The target is an HTH tetR-type domain-containing protein from Cytophagales.

Target sequence: MSSTKEKIVLKAIEVFNKQGVKNTTSRDLADALGISRGNLSYHYKSKAELFKDVYRHMFETNEIKIMPQGLVTLTHFHELFKQMIDFQDQYRFFFLDIIEILRDYPNIGKRYRQRAHRRVDQARALINYYIGSGLFEPEPIPGLYDQLTNAVWMVRVFWLNQVWIKYGKDEDKEDGKVLMDKKNALEAIWALHYPHLTPKGKEEYFEIMQLVK

Starting minibinder sequence: MIKYAALAESDKGYLAVAVQTDDFLVLIQVTPDGKLNASVFPNDDEDLDLAVRLEILREALDEVEEELEEDPDDDDLKEIVKILKKAIEKMESQ

Here is the predicted structure of the unmutated complex.
């Protein structure tokens, strides 16, 4: 991606986070960049072409790493969810309007759905590993951890919508309140998992919470 | 090159295998009745078809076998090799 296209993409993300994709005109972007609409249209002939590069930027430069340093422990599990929540906060325009975006941009919607399924499968596989390493109890009934993973997915995807419902637009809040809501989302994810941890798993959990407070 | 290869066992007879390199993570669970669940996680690959998953498992096996050659008395590495071979055989039958 050219240096000019990268500047346009980064500014578009900033504007989208303030007012949403649908409410952003080419004039809004050109004004925010300090360039003419003609100069903008030279690089991106449509909002759809720009959004394609926005999507690529989001997921190529901020790919959530699955591989922690050294060990697959509950620290890794915690950091994975923290990275997902931080990513969603960085690109809140995408997640606040996710259904509209998936409908308006079908090719991006297809790519995102494939990615979302993979992330659910990864979380489920980690729980299987933790059963094997003695950190999670075996399923008390068949399929329970599939439903646990599904419930966690709902928290991961929609916590920003819950924040918006509670308080209105994010820009009307102090930064400290936004940080506390991210912590609450992480704690909700752990509240769903905690009852399923073994005594060993609970010890690890409390060590993590003491270190990352 | 391997960053981490480990075998763990729960007190309920489950086994867990993790093999981590710079390029991927492999996670395997073996249930007490011998059923095997294998998952592979490349660092940068979003498209994860059967051929890519098999390639990663075979690479994990090769890396662990190299480590075992340098430490032939490591019983955990021997068991990890067995489990990786079973995971490959199961996935090839799909």
């Amino acid at each position: 991606m050219s240096s000019t296209k990268e500047k346009i993409v980064l500014k578009a993300i900033e504007v989208f986070n303030k007012q949403g994709v649908k409410n952003t005109t080419s004039r809004d972007l050109a004004d925010a960049l300090g360039i003419s609409r003609g100069n903008l249209s030279y690089h991106y002939k449509s909002k759809a072409e720009l959004f394609k590069d926005v999507y690529r930027h989001m997921f190529e430069t901020n790919e959530i790493k699955i591989m922690p340093q050294g060990l697959v422990t509950l620290t890794h599990f915690h950091e994975l969810f923290k990275q997902m929540i931080d990513f969603q906060d960085q690109y809140r325009f995408f997640f606040l309007d996710i259904i509209e975006i998936l409908r308006d941009y079908p090719n991006i919607g297809k790519r995102y759905r494939q990615r979302a399924h993979r992330r659910v499968d990864q979380a489920r596989a980690l729980i299987n590993y933790y059963i094997g390493s003695g950190l999670f109890e075996p399923e008390p009934i068949p399929g329970l951890y599939d439903q646990l993973t599904n419930a966690v997915w709902m928290v991961r995807v929609f916590w920003l919508n819950q924040v918006w419902i509670k308080y209105g637009k994010d820009e009307d809040k102090e930064d400290g309140k936004v940080l506390m809501d991210k912590k609450n989302a992480l704690e909700a994810i752990w509240a769903l998992h905690y009852p399923h941890l073994t005594p060993k798993g609970k010890e690890e959990y409390f060590e993590i919470m003491q270190l990352v407070k | 090159m391997i960053k981490y290869a480990a075998l763990a066992e729960s007190d309920k007879g489950y086994l867990a295998v993790a093999v981590q390199t710079d390029d991927f993570l492999v996670l395997i669970q073996v249930t007490p009745d011998g059923k095997l669940n294998a998952s592979v996680f490349p660092n940068d690959d979003e498209d994860l078809d059967l051929a890519v998953r098999l390639e990663i498992l075979r690479e994990a096996l090769d890396e662990v076998e190299e480590e075992l050659e340098e430490d032939p008395d490591d019983d955990d590495l021997k068991e990890i090799v067995k489990i990786l071979k079973k995971a490959i055989e199961k996935m090839e039958s799909q």

All structures and outcomes here are computed predictions, not laboratory measurements.

Problem: Up, down, or flat: how do the binder mutations A18→G and Q20→H affect predicted binding?

Solution: Down, sharply. On strand 2, A18 rests against target Y129, which glycine hardly reaches, while H20 trades target M67 for I66 and P68. Glycine probably costs both packing and strand stability, though either mutation could be responsible.

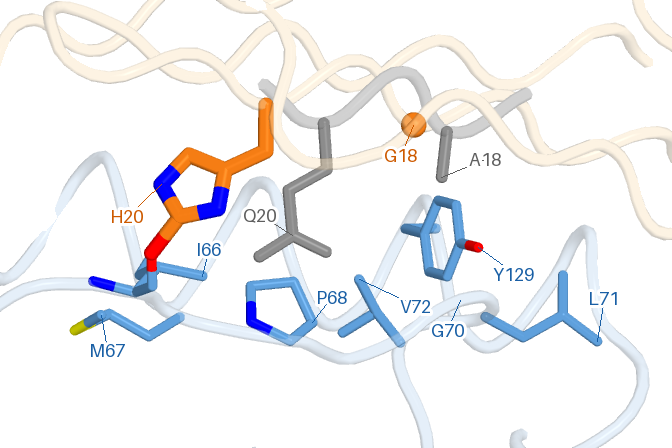
Q20→H and A18→G near target I66, M67, P68 and Y129, with old side chains gray, new ones orange and target residues blue. Throughout, dashed lines are the polar contacts of just the one model drawn; the text counts only contacts that most of the models share.

Problem: Explain what S10→V with F41→M does to predicted binding.

Solution: It greatly impairs it, and no reliable complex emerges. In the parent sequence, S10 on strand 1 forms a backbone hydrogen bond with target G132, and F41 on strand 4 covers target I66, Q122 and A125. Flexible methionine may be a poor substitute for that broad ring.

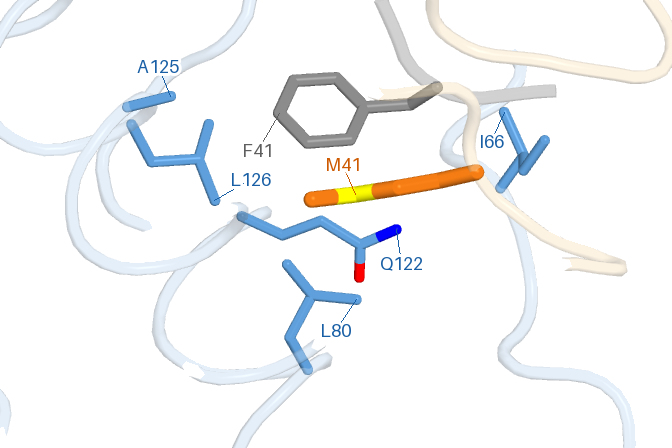
F41→M near target I66, Q122 and A125.

Problem: Does F24→Y with L27→Y strengthen the binder's hold on the target?

Solution: No, predicted binding gets weaker. Both sit on strand 3, where position 24 only grazes target M67 either way. L27 meets target V72, L126 and Y129; tyrosine exchanges V72 for A125. This largely nonpolar patch may suit leucine better than a bigger ring with a hydroxyl.

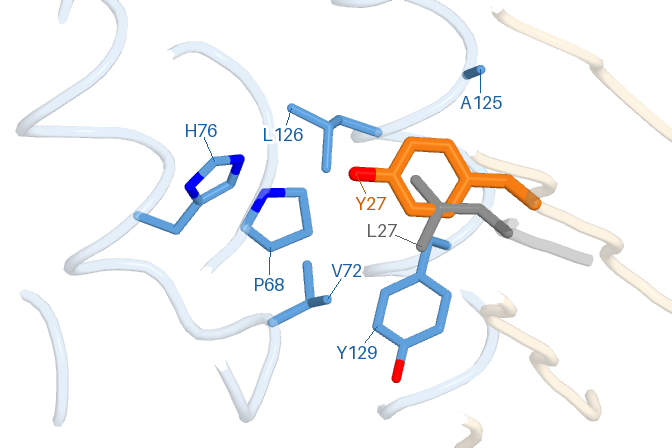
L27→Y near target V72, A125, L126 and Y129.

Problem: Up, down, or flat: how does the A6→Q, V26→I variant affect predicted binding?

Solution: Up. On strand 1, Q6 reaches target L71, where alanine has no lasting contact. Position 26 stays out of the interface. Binder F41 gains target D121, and binder D47 settles against target R118 as binder E46 loses its backbone hydrogen bond there. The added packing may help, but neither mutation is tested alone. Both enter the parent sequence.

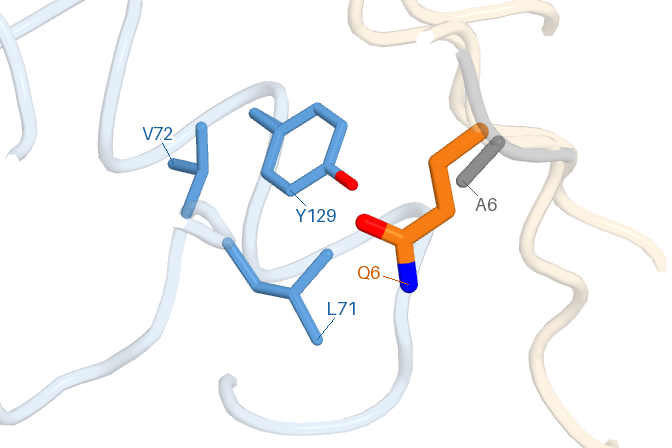
A6→Q near target L71, V72 and Y129.

Problem: Explain what A8→N with Y14→N does to predicted binding.

Solution: It impairs it. N8 on strand 1 keeps alanine's contact with target S133 and adds a hydrogen bond to Y129. N14 on strand 2 keeps target I131 but loses P138, and binder Q29 loses its bond to the target N128 backbone. Aromatic rings sit well against proline, so that loss may outweigh the new bond.

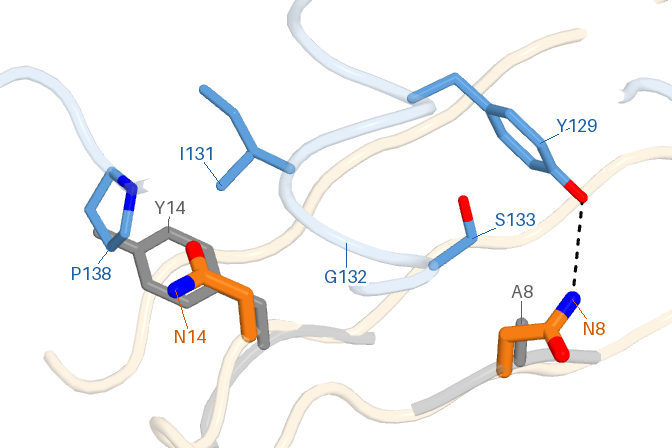
Y14→N and A8→N near target Y129, I131, S133 and P138.

Problem: Does Y4→W with V17→S tighten the binder's hold?

Solution: No, predicted binding is far weaker, and the binder cannot be placed with confidence. Y4 on strand 1 lies against target G70 and hydrogen-bonds to its backbone; V17 on strand 2 only brushes target Y129. Tryptophan is bulkier and lacks the hydroxyl, and serine favors strands less than valine, so either could contribute.

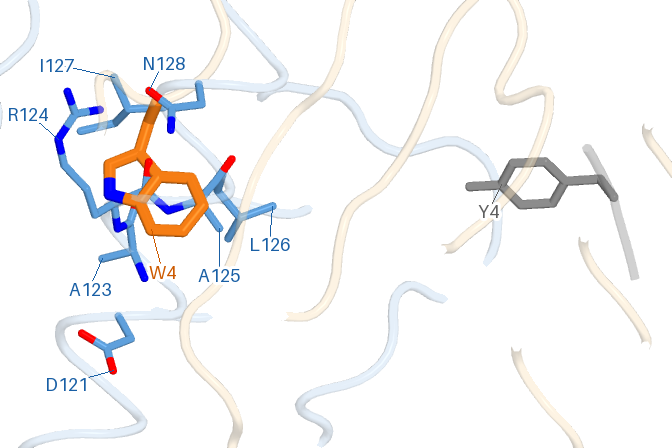
Y4→W laid onto the parent pose, with target D121, R124, A125 and N128.

Problem: Up, down, or flat: how does the Q20→V, Q29→L variant affect predicted binding?

Solution: Up. On strand 2, Q20 touches target M67 and P68 and hydrogen-bonds to the P68 backbone; valine keeps only the P68 packing. On strand 3, L29 gives up a bond to the target N128 backbone but still touches N128 and adds I131. Nonpolar packing seems to repay the lost bonds, though the credit cannot be divided. Both mutations join the parent sequence.

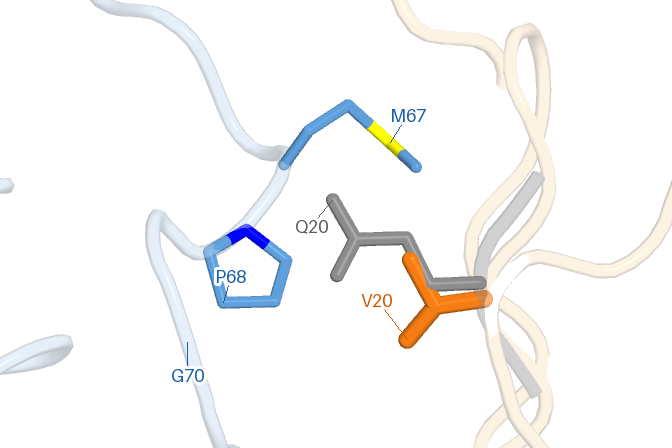
Q20→V near target M67, P68 and G70.

Problem: Explain what L15→Q with L25→F does to predicted binding.

Solution: It severely impairs it. The binder shifts: position 25 on strand 3 leaves target I66 and M67, position 15 on strand 2 loses its faint touch on target G132, and binder D47 stops packing against target R118. The ring may not fit where leucine does, or glutamine may unsettle the fold.

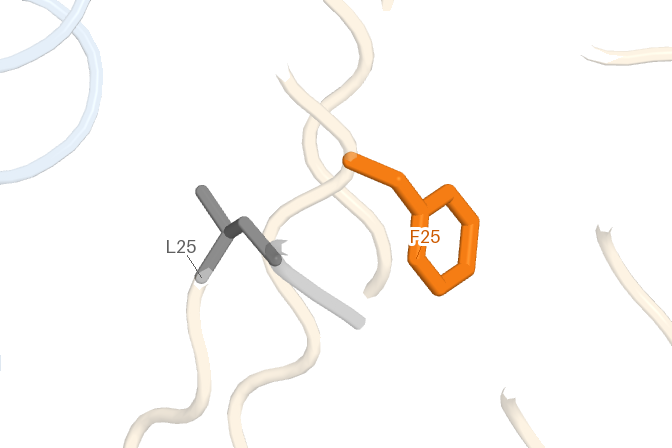
L25→F, with the parent binder laid onto the variant's pose.

Problem: Does K12→R with Y14→R strengthen the binder's hold?

Solution: No, predicted binding gets much weaker. Loop residue R12 keeps the salt bridge to target E137 but loses P138. R14 retains target I131 and P138 and adds G132. Binder L25 loses target I66, although other contacts appear. The contacts do not readily explain so large a drop.

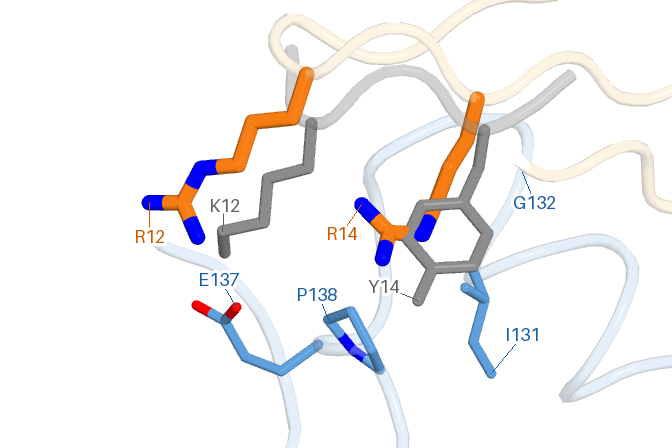
Y14→R and K12→R near target I131, G132, E137 and P138.

Problem: Up, down, or flat: how does the E9→S, A16→N variant affect predicted binding?

Solution: Down, by a lot. Position 9 on strand 1 remains marginal. N16 on strand 2 keeps alanine's contacts with target Y129 and G132 and adds hydrogen bonds to S133 and the Y129 backbone. However, binder L25 and L29 lose target I66 and I131, respectively, suggesting that the larger side chain props the surfaces apart.

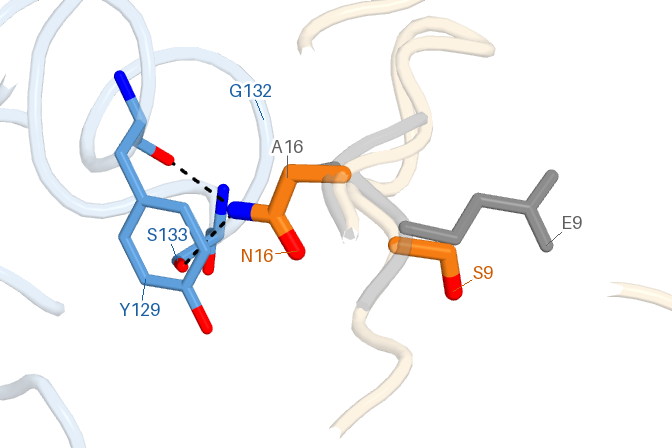
A16→N and E9→S near target Y129, G132 and S133.

Problem: Explain what I2→L with D47→E does to predicted binding.

Solution: It leaves it about unchanged, and the parent sequence stays. Both lie in loops, and position 2 has no lasting target contact either way. D47 leans on target R118 and forms a salt bridge, whereas E47 only skims it. That bridge appears dispensable, perhaps because binder D45 also pairs with this arginine.

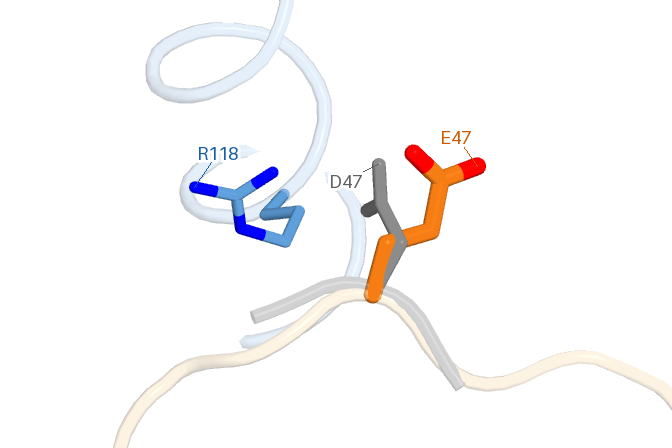
D47→E near target R118.

Problem: Does L25→R with F41→K strengthen the binder's grip?

Solution: No, predicted binding is far weaker, with no dependable placement of the binder. In the parent sequence, L25 covers target I66 and M67, and F41 covers target D121, Q122 and A125. Burying charges there is probably costly, and target R115, R118 and R119 may repel them.

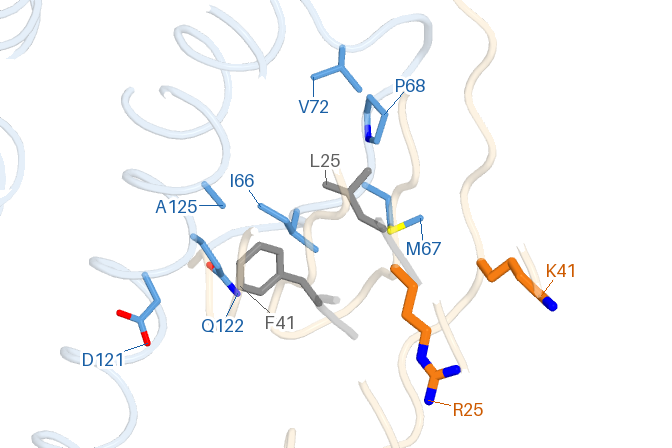
F41→K and L25→R laid onto the parent pose, with target I66, M67, D121, Q122 and A125.

Problem: Up, down, or flat: how does the E9→Y, L25→Y variant affect predicted binding?

Solution: Down, steeply. Position 9 still only grazes target G132, while Y25 keeps target M67 but swaps I66 for P68. The binder moves, breaking the salt bridges from its D45 to target R118 and R119. Both aromatic replacements for L25 accompany a shift, suggesting that shape matters here.

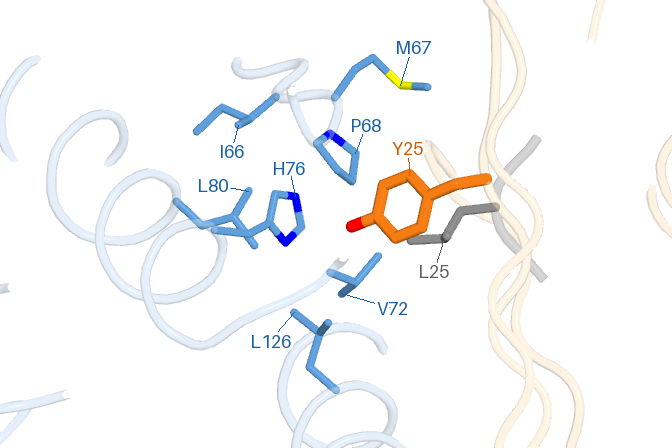
L25→Y near target I66, M67 and P68.

Problem: Explain what L29→Q with S39→L does to predicted binding.

Solution: It strongly impairs it. Q29 regains its bond to the target N128 backbone but loses I131, while L39 on strand 4 sits more fully against target A125 than serine does. Binder L25 loses target I66, and binder D45 its bridge to target R119. This fits a preference for leucine at 29, although S39→L may share the blame.

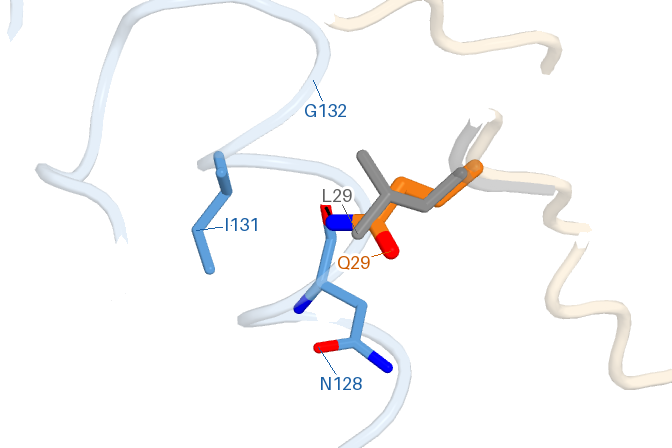
L29→Q near target N128, I131 and G132.

Problem: Does K12→H with S39→K tighten the binder's hold?

Solution: No, predicted binding becomes far weaker. Histidine, shorter and mostly neutral, keeps target P138 but loses the E137 salt bridge. K39 gains a bridge to target D121 and rests on A125, while binder L29 loses target I131. The new charge pair apparently cannot make up for these losses.

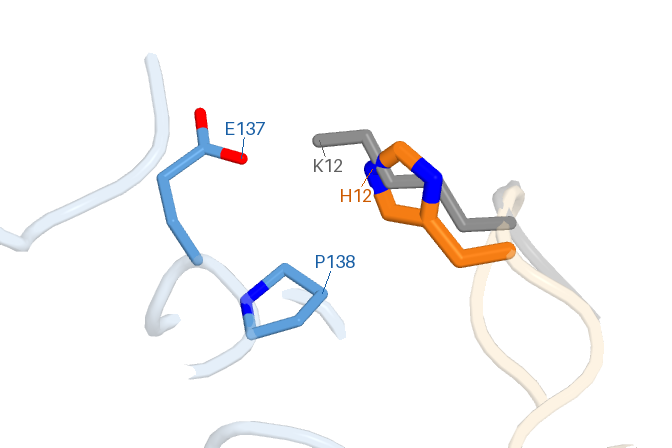
K12→H near target E137 and P138.

Problem: Up, down, or flat: how does the A18→W, I28→F variant affect predicted binding?

Solution: Down, heavily, and the bound arrangement is uncertain. In the parent sequence, A18 fits against target Y129, which I28 on strand 3 scarcely touches. Tryptophan probably overfills a space suited to a methyl group, and phenylalanine could disturb the binder's own packing.

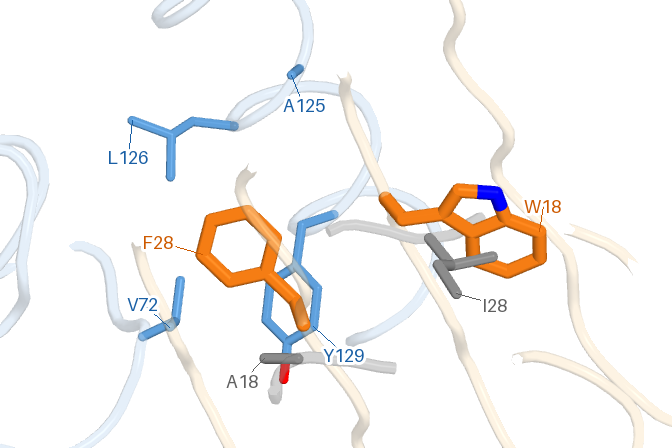
I28→F and A18→W laid onto the parent pose, with target V72, A125, L126 and Y129.

Problem: Explain what E9→L with A16→N does to predicted binding.

Solution: It greatly impairs it. L9, like glutamate, hardly meets target G132. N16 again hydrogen-bonds to target Y129 and S133, while binder A8, L25 and L29 lose target S133, I66 and I131, respectively. Similar losses with a different partner mutation point toward A16→N, without isolating it.

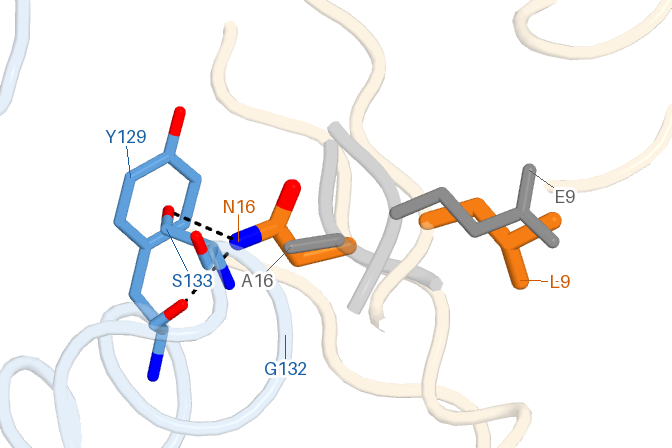
A16→N and E9→L near target Y129, G132 and S133.

Problem: Does A18→G with V20→F strengthen the binder's hold?

Solution: No, predicted binding gets weaker. G18 loses most of its contact with target Y129, and F20 lies on target V72 instead of P68. Binder N37 gains a hydrogen bond to target N128, but binder Y4 loses target L71 and binder D45 its bridge to target R118. Both variants containing G18 fall behind, suggesting that alanine's methyl group matters.

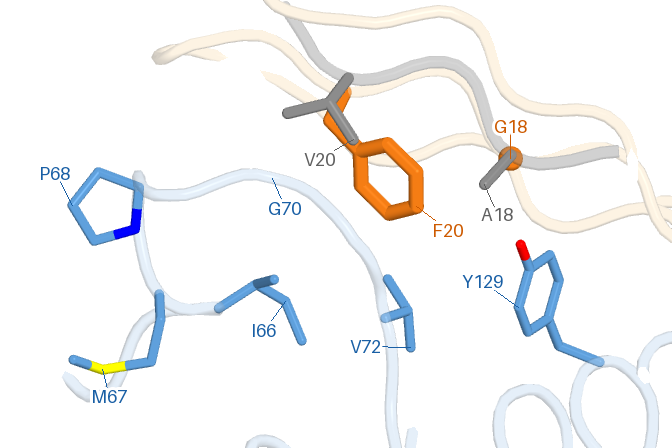
V20→F and A18→G near target P68, V72 and Y129.

The best design carries A6→Q, V26→I, Q20→V and Q29→L. It is predicted to bind far better than the starting sequence, through a confidently modelled interface.

Final sequence: MIKYAQLAESDKGYLAVAVVTDDFLILILVTPDGKLNASVFPNDDEDLDLAVRLEILREALDEVEEELEEDPDDDDLKEIVKILKKAIEKMESQ

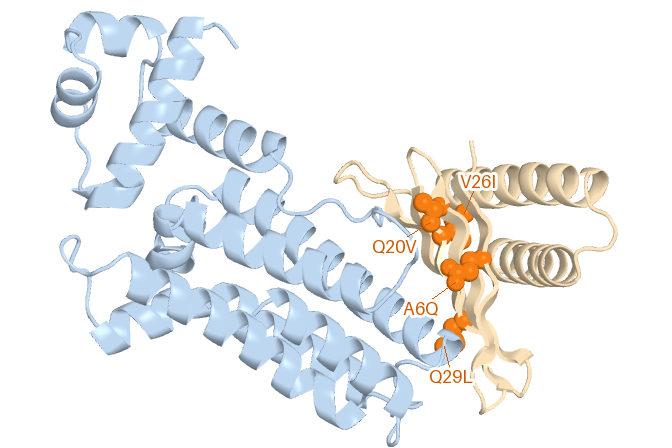
The final complex, with the target pale blue, the binder pale orange and side chains that differ from the start as orange spheres.

The predictions favor a binder sheet with a close-fitting, largely nonpolar face, though paired mutations make each position's preference an inference. Small A16 and A18 lie against target Y129, with binder A8 beside target S133. Aliphatic side chains surround them: binder V20 on target P68, L25 on target I66 and M67, L27 on target A125, L126 and Y129, and L29 on target N128 and I131. Aromatic rings suit binder Y4 at target G70 and L71, Y14 at target I131 and P138, and F41 at target D121, Q122 and A125.

The favored polar contacts are the backbone bond from binder S10 to target G132, binder K12 opposite target E137, and an acidic binder loop whose D45 faces target R115, R118 and R119. The predictions disfavor glycine or tryptophan at binder position 18, asparagine at 16, rings at 25 or 27, and positive charges at 14, 25 or 41. They also argue against gaining a hydrogen bond or salt bridge at the expense of existing packing.